# Changing a minibinder against a PH domain-containing protein

The surface covered by this minibinder centred on a loop of methionine, leucine and tryptophan side chains, flanked by lysines and set beside β-strands. It belonged to a PH domain-containing protein from Hyphomicrobiales.

Target sequence: MASIQEAPSKLVLKAGSTTLTFDKDSGKAILQQKMLLWNKKPVEFPLSEIDDIAVKSDVDGMSGAPIHHSVMHRRNGEITVLTTEEAKDAAETVKKLRGFVGLQS

Starting binder, 81 residues and mostly helical: SEMLEDKYEMYKGAFNALENAKSLSELRMVFLAVIISELILGIPVTPLELFAFKHPSDEYRKIHMAIYKDKIESLAKELAQ

Here is the predicted structure of the unmutated complex.
Amino acid sequence: MASIQEAPSKLVLKAGSTTLTFDKDSGKAILQQKMLLWNKKPVEFPLSEIDDIAVKSDVDGMSGAPIHHSVMHRRNGEITVLTTEEAKDAAETVKKLRGFVGLQS
Amino acid sequence: SEMLEDKYEMYKGAFNALENAKSLSELRMVFLAVIISELILGIPVTPLELFAFKHPSDEYRKIHMAIYKDKIESLAKELAQ
């Protein structure tokens, strides 16, 4: 289950083994991922690199069920921050992240 | 690259987990974790890893610790470049 804790200058999203932090005081985002046998090296990047945050919907090739991704678009590539069968959860996450970083909704 | 660092850290984790497993049941779960991690990282799973998961043993522990140590050393050299 995804959770968002929000303060005026800091937002922390936890979704599965992923933690995304936006910090307006430092102007940075930090992505942390815990794997079964190792922790991925944290990725730190400027908030200004975020061009868009959007829902990307797809169909799971194995089950045929709809699947929804909350995706962060940067110049350097996409980061999927949440994947869910619940479209509402993906959209709500996108809305909160967009609102925090100042993207037009 | 970021992919090389992930492979390096994964095999270090695998080596340590194999070394510390206290039972055949734990050993089986370590081999499963390695197989899953290799699939995530796009590394071909070997038939020997599959057999080790299905039939865990102290012999397979030793064999795979040696294999993963060699991979760790090779990846460390690549990362140093």

All structures and binding effects here came from prediction, not from laboratory measurement. Each variant was built from and compared with the template, the best design so far, and its changes were kept only if it did better.

## Asparagine in place of Ser37

The binder's Ser37, in helix 2, rested against the target's Trp38. In terms of predicted binding, asparagine was a step backward. The variant could not be placed on the target with confidence, so no contacts were available to explain why.

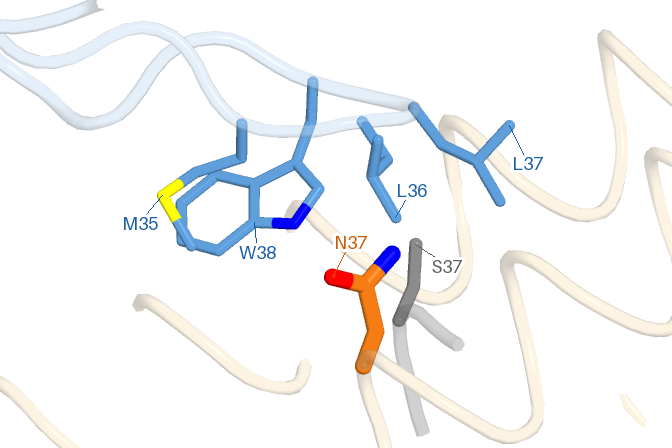
Asparagine in place of Ser37, with the old side chain gray, the new one orange and the target's Met35, Leu36, Leu37 and Trp38 blue. These views use one predicted model apiece and draw its polar contacts as dashes; the discussion ignores those that don't recur across predictions.

## Aspartate in place of Ser37, phenylalanine in place of Tyr68

The same serine became aspartate, while the binder's Tyr68, in helix 4 with no lasting target contact, became phenylalanine. With these changes, the complex was predicted to form more readily, and the variant became the template.

Asp37 lay against the target's Met35, Leu36 and Leu37, hydrogen bonding to the backbone of both leucines. The binder shifted, linking its Glu2 to the target's Arg74 and Asn76 and its Leu39 backbone to the target's Thr83, while giving up some contacts with the target's Leu37 and Trp38. A carboxylate suits exposed backbone NH groups, a plausible source of the gain, though neither change was tested alone.

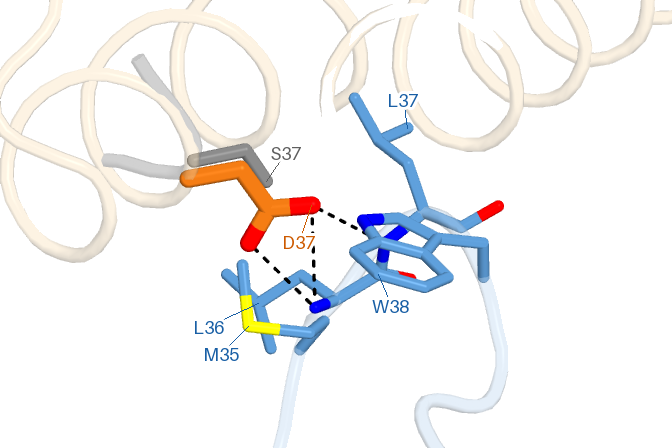
Aspartate in place of Ser37 beside target residues Met35 to Trp38, with the old binder laid onto the new pose.

## Glycine in place of Asp37

Glycine removed the binder side chain that bonded to the target loop's backbone. When this change was modelled, the complex was greatly destabilized. No reliable pose emerged; losing the hydrogen bonds and making helix 2 more flexible may both have contributed.

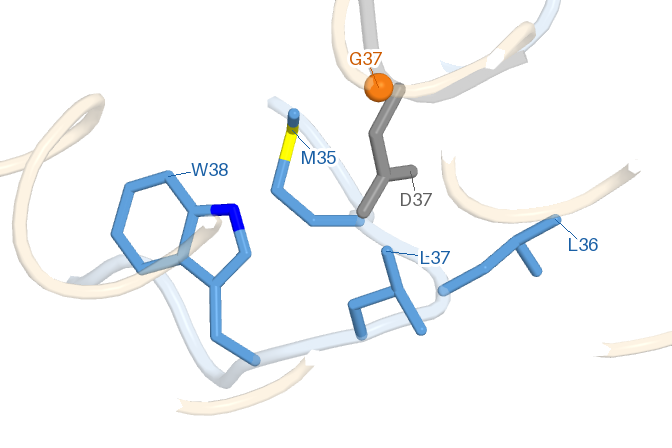
Glycine in place of Asp37, laid onto the template's pose beside target residues Met35 to Trp38.

## Glutamate in place of Leu41

The binder's Leu41, in helix 2, touched the target's Met35. With glutamate introduced, what we saw was looser predicted binding.

Glu41 kept that contact, reached the target's Trp38 and formed a salt bridge with its Lys40. But the binder moved, its Asp6 lost a bridge to the same lysine, and its Glu2 lost both partners. The new charge pair apparently displaced existing interactions.

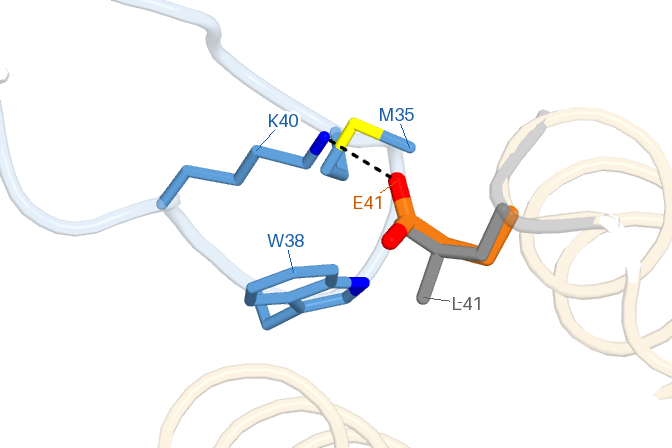
Glutamate in place of Leu41 near the target's Met35, Trp38 and Lys40, with the old binder laid onto the new pose.

## Alanine in place of Leu50

In helix 3, the binder's Leu50 leaned on the target's Met62. Once alanine took its place, the binder was predicted to bind far more tightly, and the change joined the template.

Ala50 still touched the methionine, and the binder's Pro47 now met the target's Gly61. The smaller side chain probably let helix 3 settle closer to this second target loop.

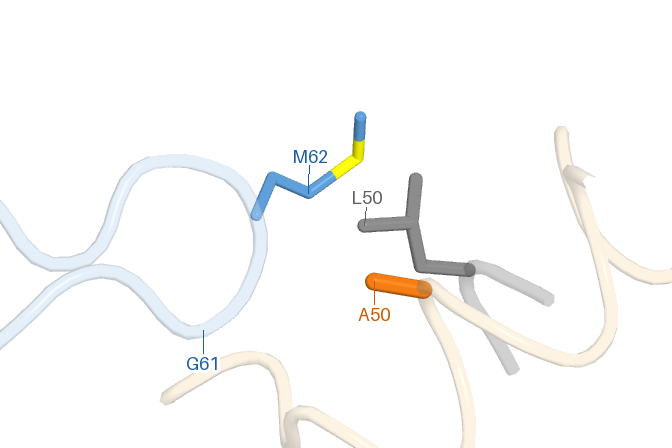
Alanine in place of Leu50 beside the target's Gly61 and Met62.

## Methionine in place of Ile40

The binder's Ile40, in helix 2, sat against the target's Gln33 and Met35. Methionine was tried, and modelled binding dropped.

Met40 kept both partners and added the target's Ser17, but the binder lost its Pro47 contact and a hydrogen bond from its Leu41 backbone to the target's Thr80. The longer chain may have disturbed the fit nearby.

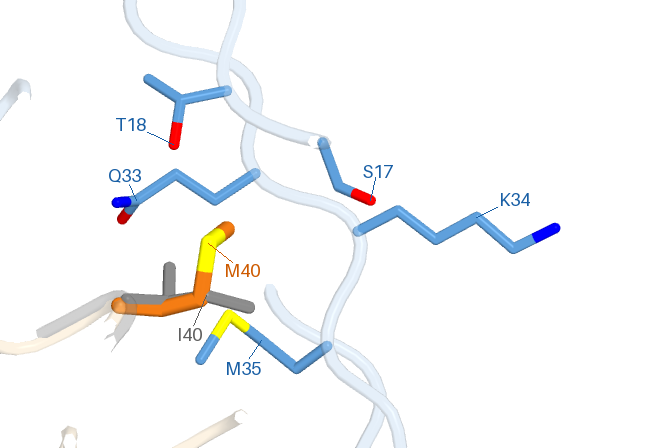
Methionine in place of Ile40 among the target's Ser17, Thr18, Gln33, Lys34 and Met35.

## Threonine in place of Gly42, methionine in place of Ala50

Gly42, in a binder loop, grazed the target's His69, Thr80 and Thr83, while Ala50 touched the target's Met62. For predicted binding, threonine and methionine at these positions were a large step backward.

Thr42 met the target's Thr80 and Met50 stayed on its Met62, but the binder lost the Leu39 and Leu41 backbone bonds and the Pro47 contact. Added bulk at either site could have been responsible.

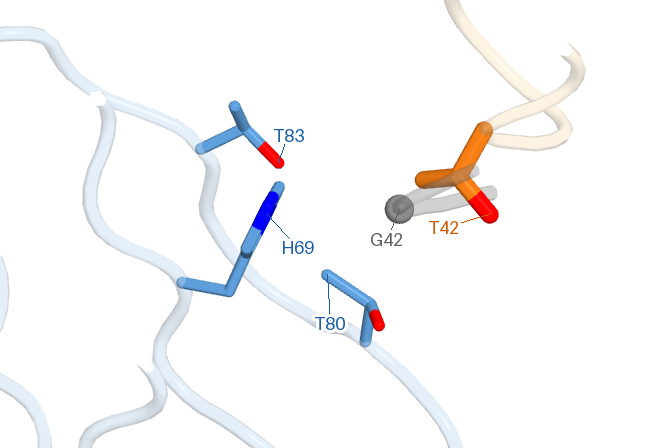
Threonine in place of Gly42 near the target's His69, Thr80 and Thr83.

## Aspartate in place of Glu9

The binder's Glu9, in helix 1, lay along the target's Trp38. With aspartate there, the complex was expected to form far less readily.

Asp9 still touched the tryptophan, but the binder's Asp37 and Pro47 no longer packed against the target's Leu37 and Gly61, respectively. Since the charge was unchanged, glutamate's extra methylene or its stronger preference for helices probably mattered.

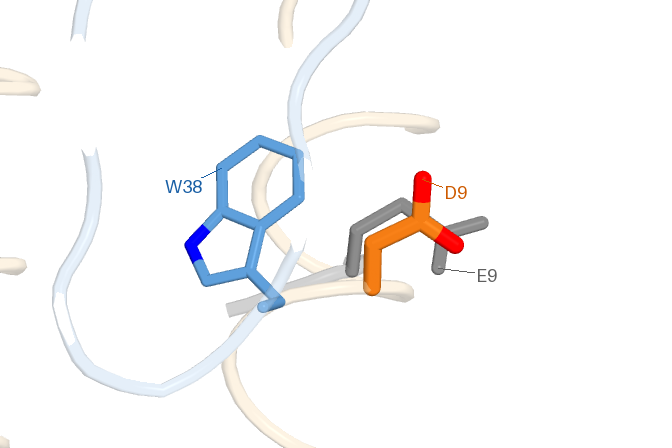
Aspartate in place of Glu9 beside the target's Trp38.

## Leucine in place of Pro47

The binder's Pro47, in helix 3, rested on the target's Gly61. When leucine was modelled, the complex was essentially unaffected, and the template kept proline. Leu47 only brushed the glycine, suggesting that this contact contributed little by itself.

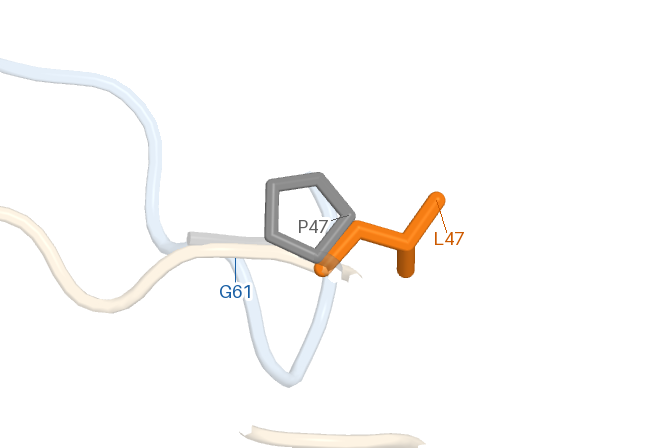
Leucine in place of Pro47 beside the target's Gly61.

## Threonine in place of Met10

The binder's Met10, in helix 1, also pressed against the target's Trp38. Introducing threonine gave much looser predicted binding.

Thr10 hydrogen bonded to the tryptophan, but the binder shifted, losing its Glu2 salt bridge, its Leu39 backbone bond and Asp6's packing against the target's Lys40. A short polar group seemed a poor substitute for methionine's flexible, nonpolar chain.

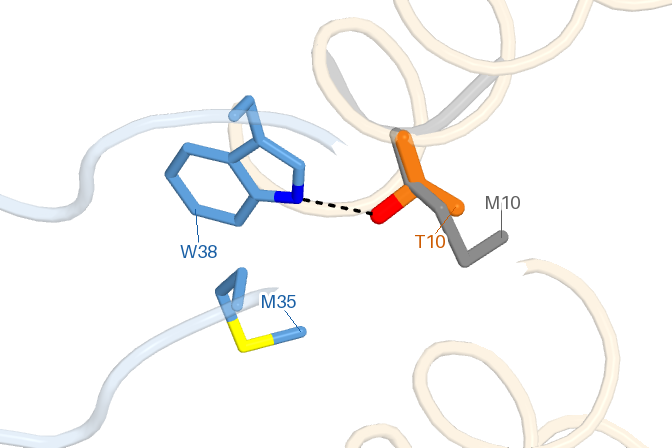
Threonine in place of Met10 near the target's Met35 and Trp38, with the old binder laid onto the new pose.

## Aspartate in place of Ser1

At the binder's N-terminus, Ser1 hydrogen bonded to the backbone of the target's Asn76. Once it became aspartate, the binder was predicted to bind more loosely.

Asp1 hardly reached that asparagine, and the binder lost its Pro47 contact, although its Phe53 met the target's Met62. Unlike serine's hydroxyl, a carboxylate cannot donate a hydrogen bond, which may explain the loss.

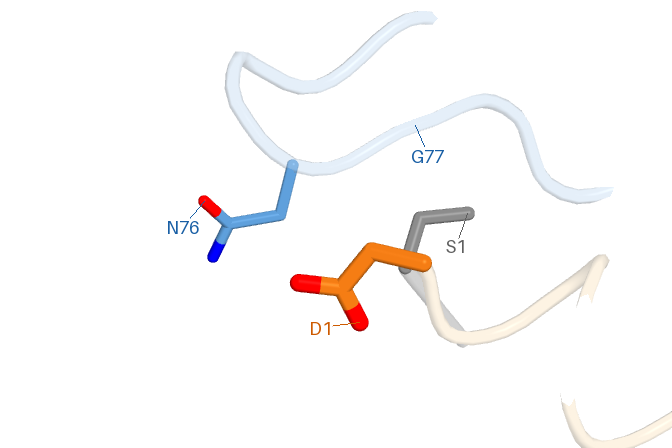
Aspartate in place of Ser1 near the target's Asn76 and Gly77.

## Isoleucine in place of Ala14, alanine in place of Leu39

The binder's Ala14, in helix 1, skimmed the target's Leu37, and the backbone of its Leu39, in helix 2, bonded to the target's Thr83. Isoleucine and alanine were tried together, and computed binding fell sharply.

Both new residues made only glancing contact. The binder's Ala17 and Phe53 gained contacts, but its Val34 and Asp37 stopped packing against the target's Leu37, and the bonds to the target's Thr80 and Thr83 disappeared. Either change may have unsettled helix 2.

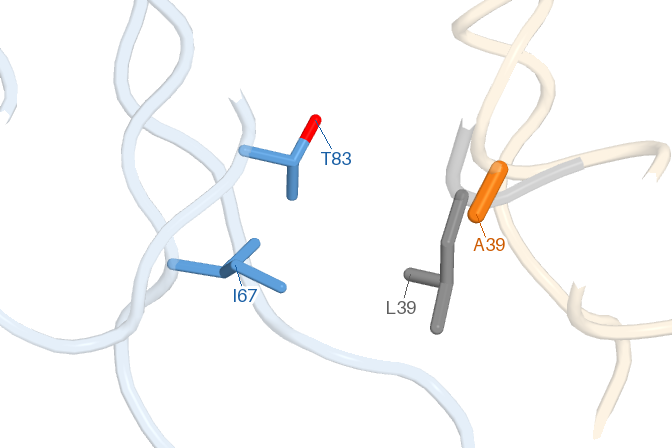
Alanine in place of Leu39 near the target's Ile67 and Thr83.

## Valine in place of Asp37, leucine in place of Gly42

The binder's Asp37 held the target loop's backbone, and its Gly42 lay lightly against the target's strands. In predicted binding, valine and leucine there were a major step back from the template. No dependable pose was found. Valine's side chain cannot make aspartate's hydrogen bonds, and leucine may have crowded the strands, but the effects could not be separated.

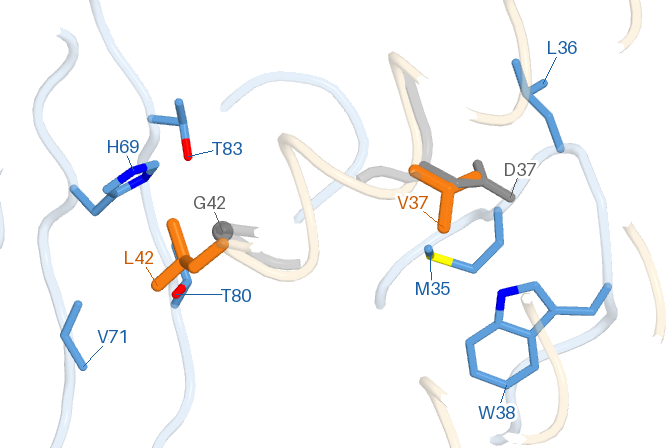
Valine in place of Asp37 and leucine in place of Gly42, laid onto the template's pose near target residues including Met35, Leu36, His69 and Thr80.

## Isoleucine in place of Glu9, phenylalanine in place of Met10

Both of these binder residues lay against the target's Trp38. With isoleucine and phenylalanine substituted, the complex was predicted to form much less readily.

Both still touched the tryptophan, the binder's Leu41 joined them, and Phe10 also reached the target's Leu37. These contacts did not explain the decline.

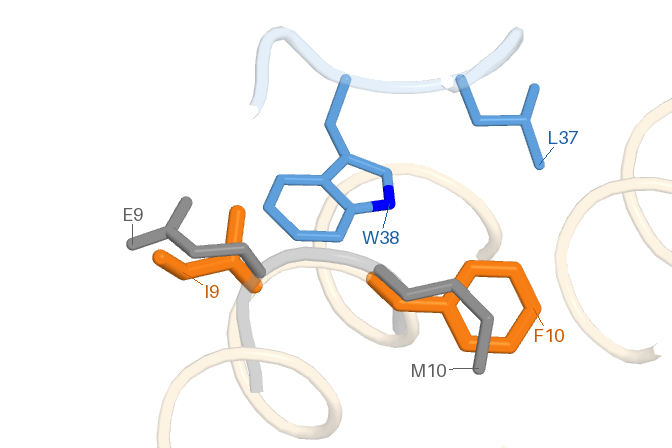
Isoleucine in place of Glu9 and phenylalanine in place of Met10 beside the target's Leu37 and Trp38.

## Phenylalanine in place of Met10, glutamate in place of Ala50

The binder's Met10 and Ala50 touched the target's Trp38 and Met62, respectively. When phenylalanine and glutamate were modelled there, the complex was strongly destabilized.

The binder's Phe10 and Leu41 both met the tryptophan, but Glu50 scarcely touched the methionine, and the bond to the target's Thr80 was lost. A charge probably suited that nonpolar spot poorly, though phenylalanine may have shared the blame.

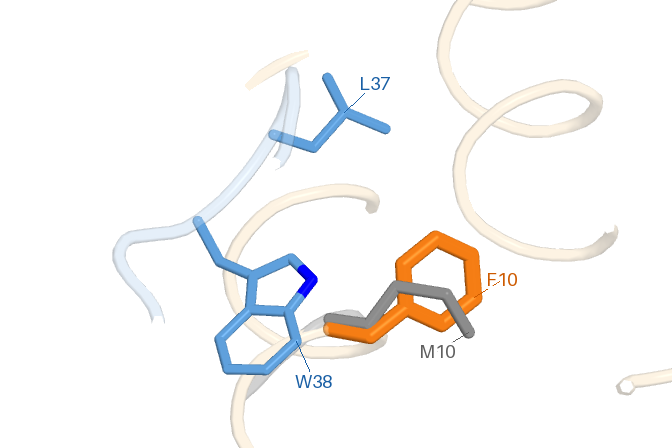
Phenylalanine in place of Met10 near the target's Leu37 and Trp38, with the old binder laid onto the new pose.

## Alanine in place of Glu2

Glu2, in the binder's N-terminal loop, formed a salt bridge with the target's Arg74. Once alanine replaced it, the binder was predicted to bind far more tightly, and the change was kept.

Ala2 only grazed the target's Glu78, but the binder's Ser1 made a backbone-to-backbone hydrogen bond with that strand residue. The binder's Met3 and Phe53 also met the target's Gly77 and Met62, respectively. Releasing the salt bridge may have freed the terminus to lie along the strand.

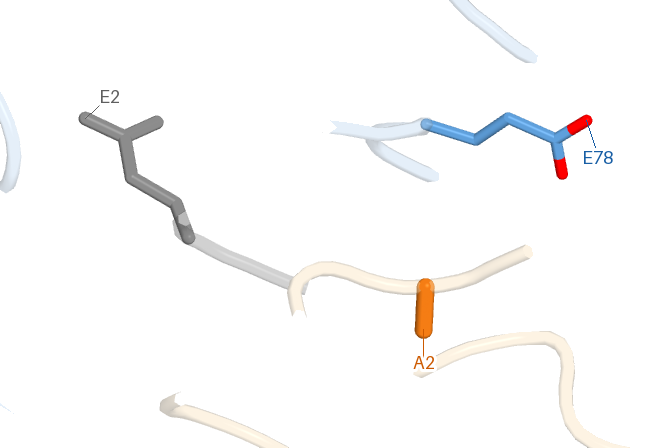
Alanine in place of Glu2 beside the target's Glu78, with the old binder laid onto the new pose.

## The final design

That last variant was the best overall, with far better predicted binding than the start. It carried alanine in place of Glu2, aspartate in place of Ser37, alanine in place of Leu50 and phenylalanine in place of Tyr68.

Final sequence: SAMLEDKYEMYKGAFNALENAKSLSELRMVFLAVIIDELILGIPVTPLEAFAFKHPSDEYRKIHMAIFKDKIESLAKELAQ

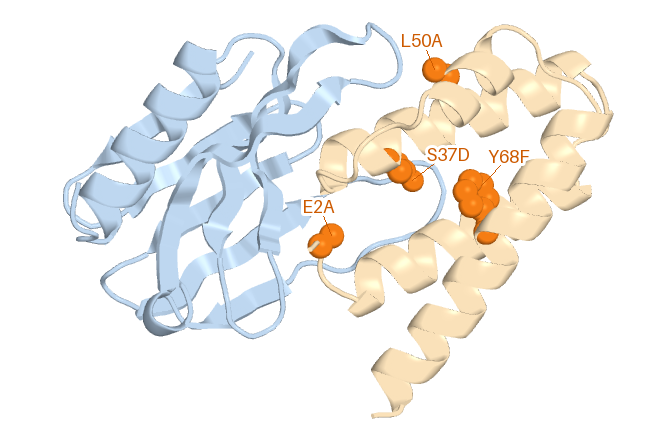
The final complex, with the target pale blue, the binder pale orange and side chains that differ from the start as orange spheres.

## What this target wants from a binder

At the target loop from Met35 to Trp38, the predictions favored aspartate at binder position 37 to bond with the backbone, surrounded by nonpolar Ala33, Val34, Ile36, Ile40 and Leu41. Against the target's Trp38 they favored the long, flexible chains of the binder's Glu9 and Met10, with Asp6 nearby pairing with the target's Lys40.

Elsewhere they favored small side chains: alanine at binder position 50, facing the target's Met62, and alanine at position 2. The binder's backbone supplied hydrogen bonds to the target's Gly61, Glu78, Thr80 and Thr83.

They disfavored asparagine or glycine at binder position 37, shorter chains at 9 or 10, methionine at 40, negative charge at 1 or 41 and, in paired changes, bulk at 42. An added contact or salt bridge was no guarantee of better predicted binding, especially when existing hydrogen bonds were lost along the way.